How does a protein grip a surface that mixes charge with grease? Our site offers an acidic loop, a basic side chain on a strand, and aromatic and aliphatic groups nearby. A partner has to cover the nonpolar parts while compensating any charge it strips of water.

The target is a colicin E3-like ribonuclease domain-containing protein from Mycobacteriales: MTYTPLPRDSPFLAGLERVSRNGGPHRFRDDDYIYEYDPTHGGELEIYNRQGYHRGVANVMTGEVIKPAVKGRRIDV

We start from this nanobody: QVQLQESGGGLVQAGGSLRLSCAASEHTKPILIAGWFRQAPGKEREFVAAINLVDGSTYYADSVKGRFTISRDNAKRTQYLQMSSLKPEDTAVYYCAATLEGDRPLRPEGYLYWGQGTQVTVSS

Structure prediction before any mutation:
């Protein structure tokens, strides 16, 4: 398992709003979704809807979806 | 935010072919399903084709099966609809659509992002 720091130069992340948080993963958002950076697996973005339900996994640099939603996976919103 | 833009529509004789393209702006949302719908005057918007961008599964309306092919170039963020053996009843405004919400790929209500439409007219 590989730990990869949050990239500073992602074109995809540059279009997102960063969310201030008390601890936890780096979090971003747009009008539709919340994204959490996962430094494992070479670095990925976990995608959640505004209700906190998982909707997929994206490439952190491009925003391309690489894995589908995981049933039951949630975050606090 | 996300802007989808169709191109490739026009006037074509029955039996002819067209390829529609749909490109997203550089600030795109994550997408699992890319789709095409169409709407003829006086009719409801109807499903034409869709593709799951992760596993490559394709879906087609019965009325176009065997004649239309959907594809996607992920590097260019462009989806295509190759239309062959066109019939007058294929005349419609064609809309590209996209969504991360993959549970209703055949329903327009399941799509979050839409283009403005491109006219396809098939003359007899």
């Amino acid at each position: 398992m590989t730990y990869t720091p949050l990239p500073r130069d992602s074109p995809f992340l540059a279009g997102l709003e960063r969310v201030s948080r008390n601890g936890g993963p780096h979090r971003f958002r747009d009008d539709d979704y919340i994204y959490e950076y996962d430094p494992t697996h070479g670095g990925e973005l976990e995608i959640y809807n505004r209700q906190g339900y998982h909707r997929g996994v994206a490439n952190v640099m491009t925003g391309e979806v690489i894995k589908p939603a995981v049933k039951g996976r949630r975050i606090d919103v | 935010q996300v802007q989808l833009q169709e191109s490739g529509g026009g006037l074509v004789q029955a039996g002819g072919s067209l390829r529609l393209s749909c490109a997203a702006s550089e600030h795109t949302k994550p997408i699992l399903i890319a789709g095409w719908f169409r709407q003829a005057p006086g009719k409801e918007r109807e499903f034409v084709a869709a593709i799951n961008l992760v596993d490559g599964s394709t879906y087609y309306a019965d009325s176009v099966k065997g004649r239309f092919t959907i594809s996607r170039d992920n590097a260019k963020r462009t989806q295509y609809l190759q239309m062959s053996s066109l019939k007058p009843e294929d005349t419609a405004v064609y809309y590209c659509a996209a969504t991360l919400e993959g549970d209703r790929p055949l329903r327009p209500e399941g799509y979050l992002y839409w283009g403005q439409g491109t006219q396809v007219t098939v003359s007899s």

Numbering runs sequentially along each chain. Every structure and binding verdict here comes from computation, not experiment.

At the outset, the binder's K29 and Y113 meet the target's D32, and its E101 pairs with the target's R55. Binder residues P30 and L100 lie against target Y33 and I47. Each variant is built on, and compared with, the best design so far, our template.

## Variant 1

Introducing K29R in CDR1 and V54L in CDR2 increases the predicted affinity. The lysine forms a salt bridge with target D32; arginine, with its broad guanidinium group, bridges D30 as well. Leucine trades target V65 for K67 and P68, keeping I66. Either mutation could be responsible, and both enter the template.

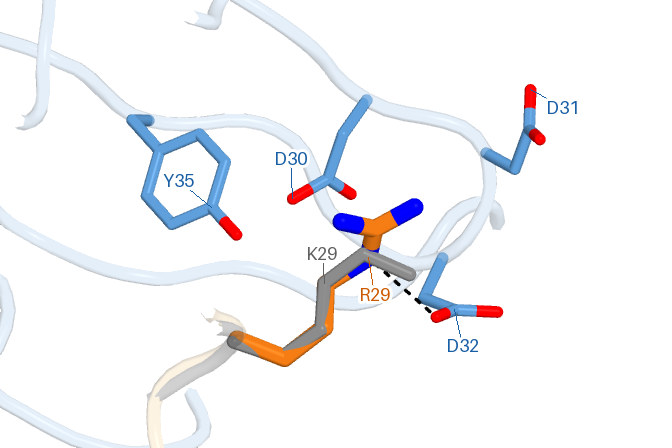
K29R beside target D30, D31, D32 and Y35, with the old side chain gray, the new one orange and the target blue. Here and below, any dashes link polar atoms that lie close in one sampled model; the description keeps to bonds found in a majority of the models.

## Variant 2

The P30F mutant should bind far less avidly than the template. This CDR1 proline nestles among target F12, Y33, Y35 and I47, and with phenylalanine there is no reliable docking. I infer that the site needs proline's compact shape, its backbone constraint, or both.

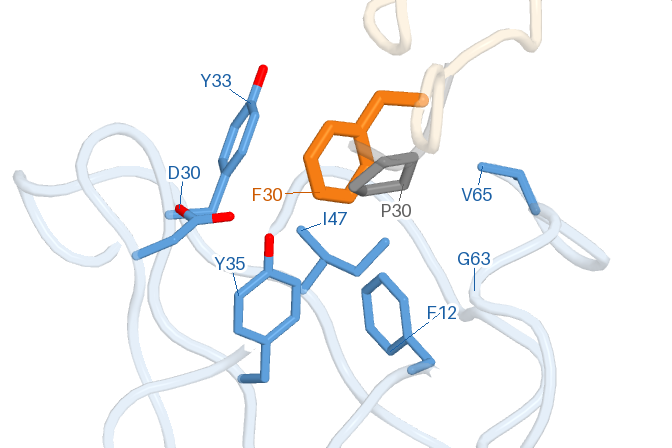
P30F with target F12, Y33, Y35 and I47.

## Variant 3

Following P30V, L54P and, in CDR3, L112D, the target is expected to be bound far worse. No convincing complex emerges. Valine gives up the proline ring, position 54 loses leucine's reach, and aspartate arrives near the target's acidic D32. Any of these could contribute.

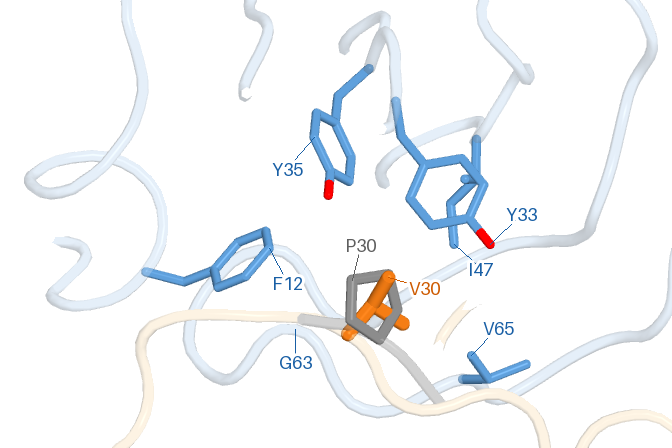
P30V with target F12, Y33, Y35 and I47.

## Variant 4

The T28F and L54I pair hurts predicted binding. In CDR1, phenylalanine only grazes target F12, much as threonine does. Isoleucine keeps leucine's partners and adds target V65, but binder E101 loses its hydrogen bond to target Y33. That loss may outweigh the added packing.

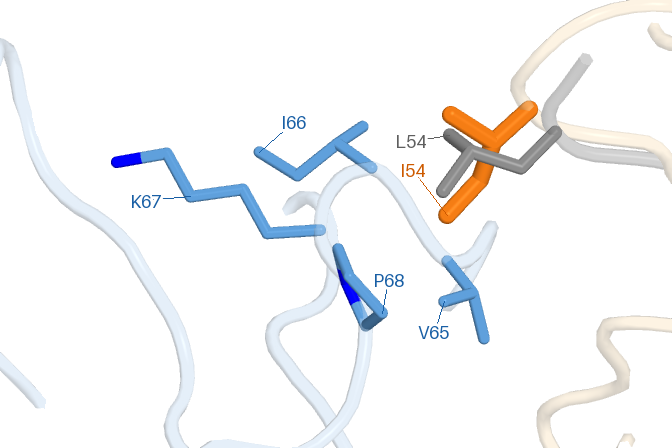
L54I with target V65, I66, K67 and P68.

## Variant 5

L112K: a better binder, by prediction. Leucine merely brushes target D32 and Y33, whereas lysine rests against D32. No salt bridge appears in this model, but a positive charge plausibly suits the acidic loop. K112 joins the template.

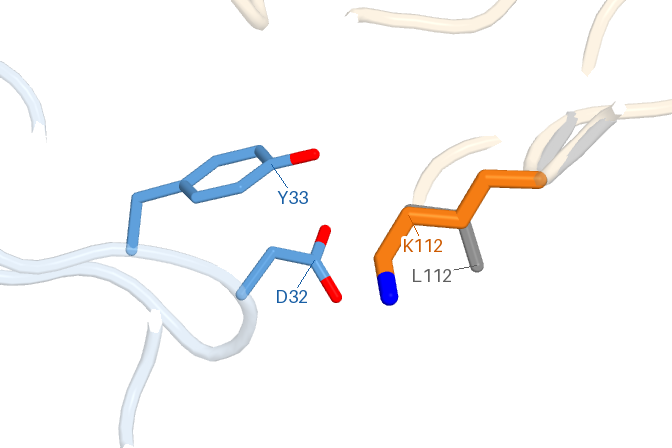
L112K beside target D32 and Y33.

## Variant 6

The way I see it, P30L with the CDR3 mutations L100M and Y113E is a large predicted loss. Leucine and methionine keep the old nonpolar contacts and add target G63 and V65, respectively. Glutamate, however, abandons the tyrosine's hydrogen bond to target D32 and may repel that residue. Framework R77 also loses its hydrogen bond to the target's T62 backbone.

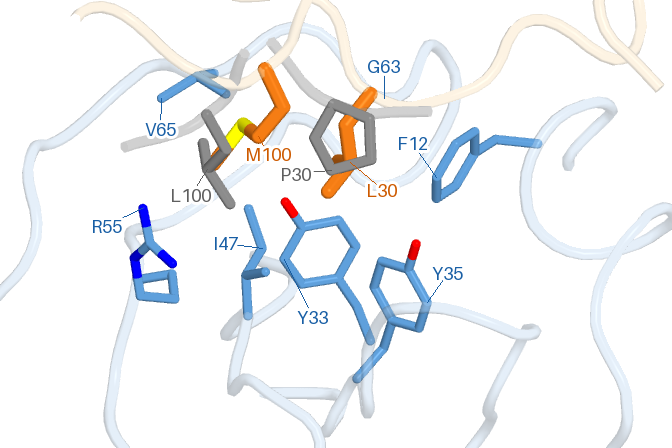
P30L and L100M among target F12, Y33, Y35, I47, R55 and V65.

## Variant 7

Introducing T28F and I31Y in CDR1, with N52D in CDR2, sharply decreases the predicted affinity. Position 28 lets go of target F12, which threonine contacts in this template, and binder P30 loses target Y33. Position 31 still skims target V65, and 52 remains out of contact. These modest shifts don't readily explain so large a drop.

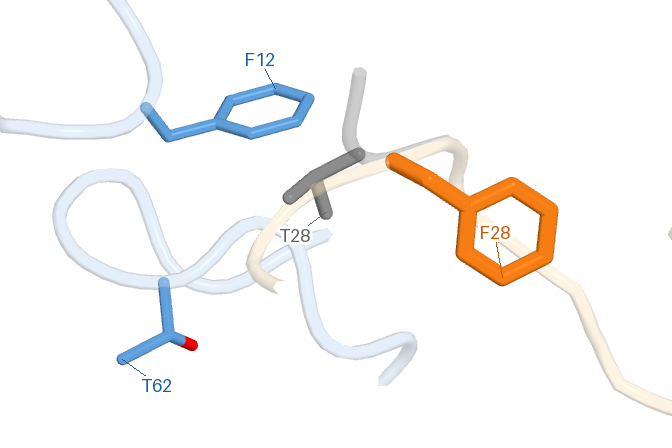
T28F near target F12 and T62.

## Variant 8

The P30R and L100K mutant should bind far less avidly. The model cannot place it with confidence. Both mutations put charge where nonpolar side chains cover target Y33 and I47, and the lysine would also confront target R55. Burying those charges is probably costly.

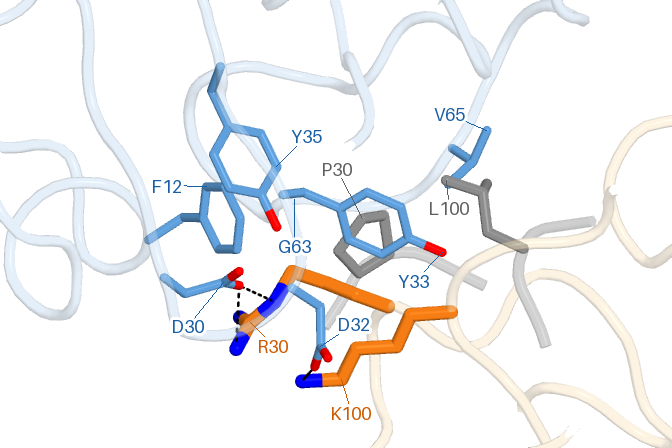
P30R and L100K with target F12, Y33, Y35 and V65.

## Variant 9

Following R29Y, the target is expected to be bound worse. Tyrosine still leans on target D30, but arginine's salt bridges to D30 and D32 are gone. Binder K112 picks up a bridge to D32, apparently not enough. This single mutation argues for positive charge at 29.

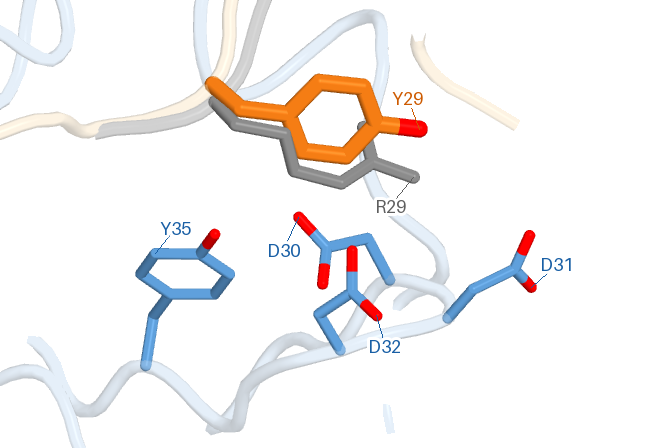
R29Y beside target D30, D31, D32 and Y35.

## Variant 10

The I31L and Y113F combination badly hurts modelled binding. Position 31 stays marginal against target V65. Phenylalanine lacks the hydroxyl, so the hydrogen bond to target D32 disappears and the ring hardly touches it. I suspect that hydroxyl matters, though CDR1 also loosens, with T28 leaving target F12 and P30 leaving target Y33.

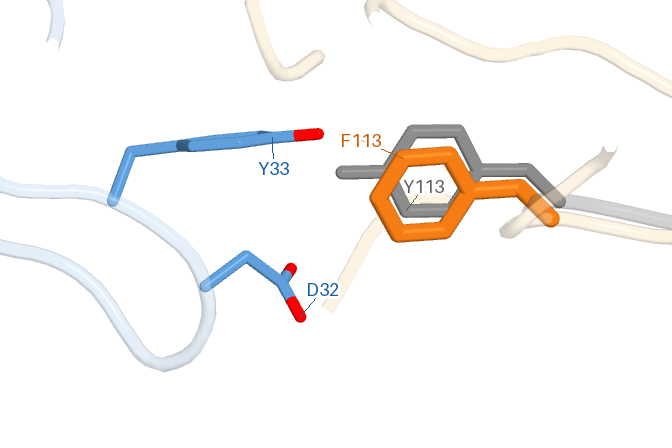
Y113F beside target D32 and Y33.

## Variant 11

R29D with L100W: a far worse binder, by prediction. No trustworthy binding mode remains. Aspartate would face target D30 and D32 with like charge, and tryptophan may crowd leucine's place against target Y33, I47 and R55.

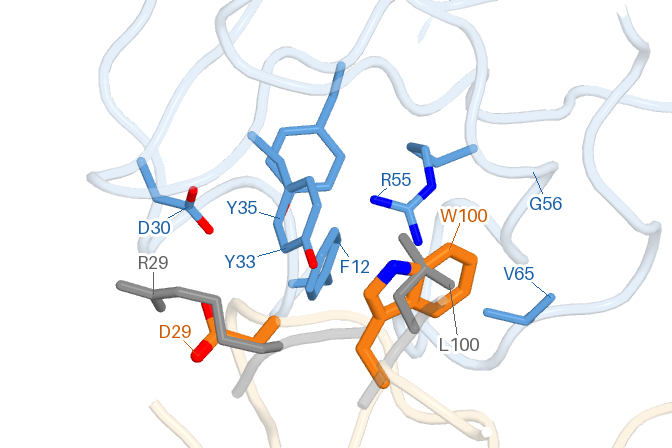
L100W and R29D with target D30, Y33, Y35, R55 and V65.

## Variant 12

As I see it, L54F, L100F and Y113R together are a major predicted loss. The docking is too uncertain to read contacts from. Rigid rings replace leucines fitted against target I66 and I47, perhaps awkwardly. Arginine might suit target D32, but the combination hides any benefit.

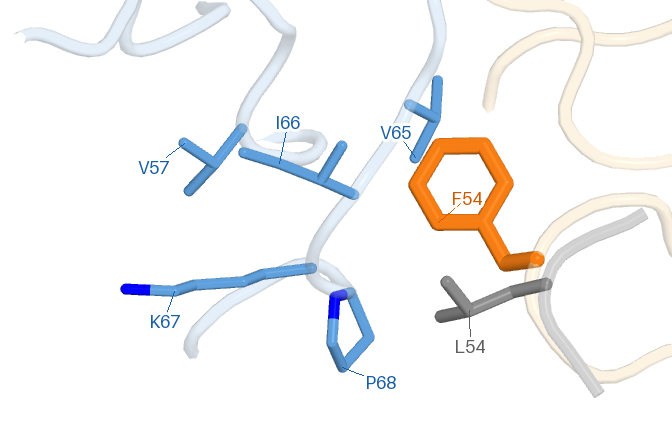
L54F near target V65, I66, K67 and P68, with the variant laid onto the template's pose.

## Variant 13

Introducing T28D, R29G and L54F greatly decreases the predicted affinity. The binder finds no dependable orientation. Glycine erases the salt bridges to target D30 and D32, aspartate brings charge toward target F12, and phenylalanine adds bulk by target I66. We cannot apportion the effect.

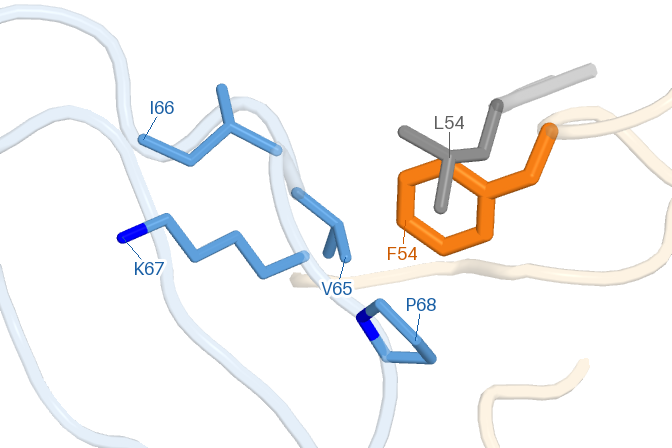
L54F near target V65, I66, K67 and P68.

## Variant 14

The mutant carrying L32Y in CDR1, and E101W and K112V in CDR3, should bind far less avidly. Its placement is unresolved. Tryptophan cannot reproduce glutamate's salt bridge to target R55, and valine removes the positive charge by target D32. Those seem likelier causes than replacing binder L32, which scarcely reaches target V65.

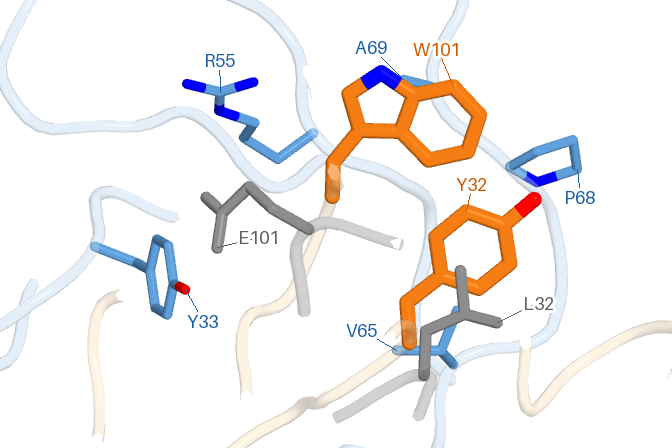
E101W and L32Y with target Y33, R55, V65 and P68.

## Variant 15

Following T28Y and Y113V, the target is expected to be bound far worse. The new tyrosine keeps contact with target F12, but valine loses both the hydrogen bond and the packing with target D32. Binder P30 also slips off target Y33. Suspicion again falls on position 113, without proof.

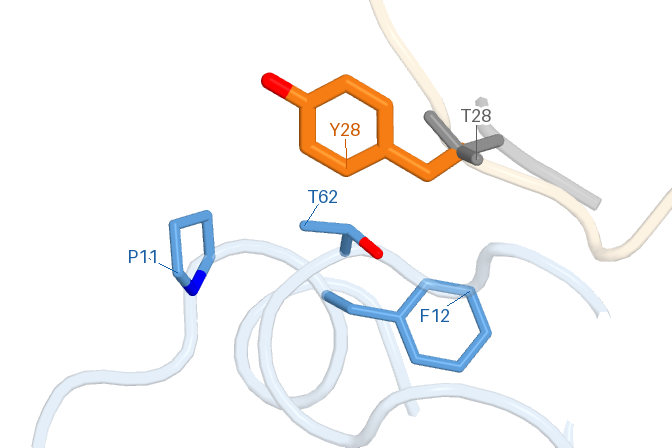
T28Y near target P11, F12 and T62.

## Variant 16

The CDR1 combination H27F, T28F and I31L helps predicted binding. Histidine makes no lasting contact, whereas phenylalanine settles against target P11, F12 and T62. F28 leaves the target, and L31 remains peripheral. The new nonpolar contact plausibly outweighs some lost packing at binder P30 and L54 and the lost hydrogen bond from binder R77. H27F is not tested alone, and all three mutations are kept.

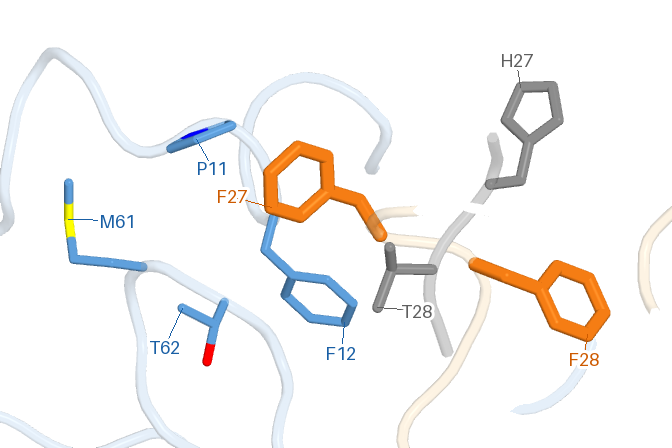
H27F and T28F with target P11, F12, M61 and T62, the old binder laid onto the new pose.

## What the target wants

Variant 16 is our best design, with a confidently modelled interface and far better predicted binding than the start. It carries H27F, T28F, K29R, I31L, V54L and L112K: QVQLQESGGGLVQAGGSLRLSCAASEFFRPLLIAGWFRQAPGKEREFVAAINLLDGSTYYADSVKGRFTISRDNAKRTQYLQMSSLKPEDTAVYYCAATLEGDRPLRPEGYKYWGQGTQVTVSS

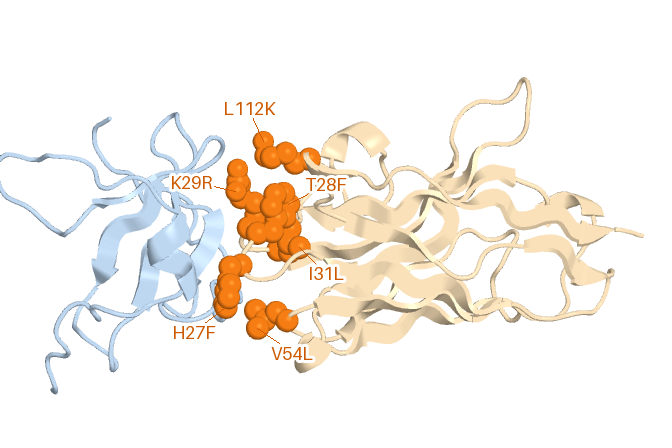
The whole final complex, target pale blue and binder pale orange, with side chains that differ from the start as orange spheres.

The predictions favor matching each patch's chemistry. For the target's D30 and D32, they favor arginine at binder position 29, lysine at 112 and a hydrogen-bonding tyrosine at 113. The binder's E101 supplies the opposite charge for target R55 and a hydrogen bond to target Y33.

On the nonpolar surfaces, they favor proline at 30 against target F12, Y35 and I47, and leucine at 100 against Y33 and I47. Leucine at 54 covers target I66 and K67, and phenylalanine at 27 covers P11 and F12.

They disfavor enlarging P30 or removing the charge at 29, the clearest lessons because each is tested alone. More tentatively, avoid acids facing the acidic loop, charge or rings at 100, and giving up E101 or Y113.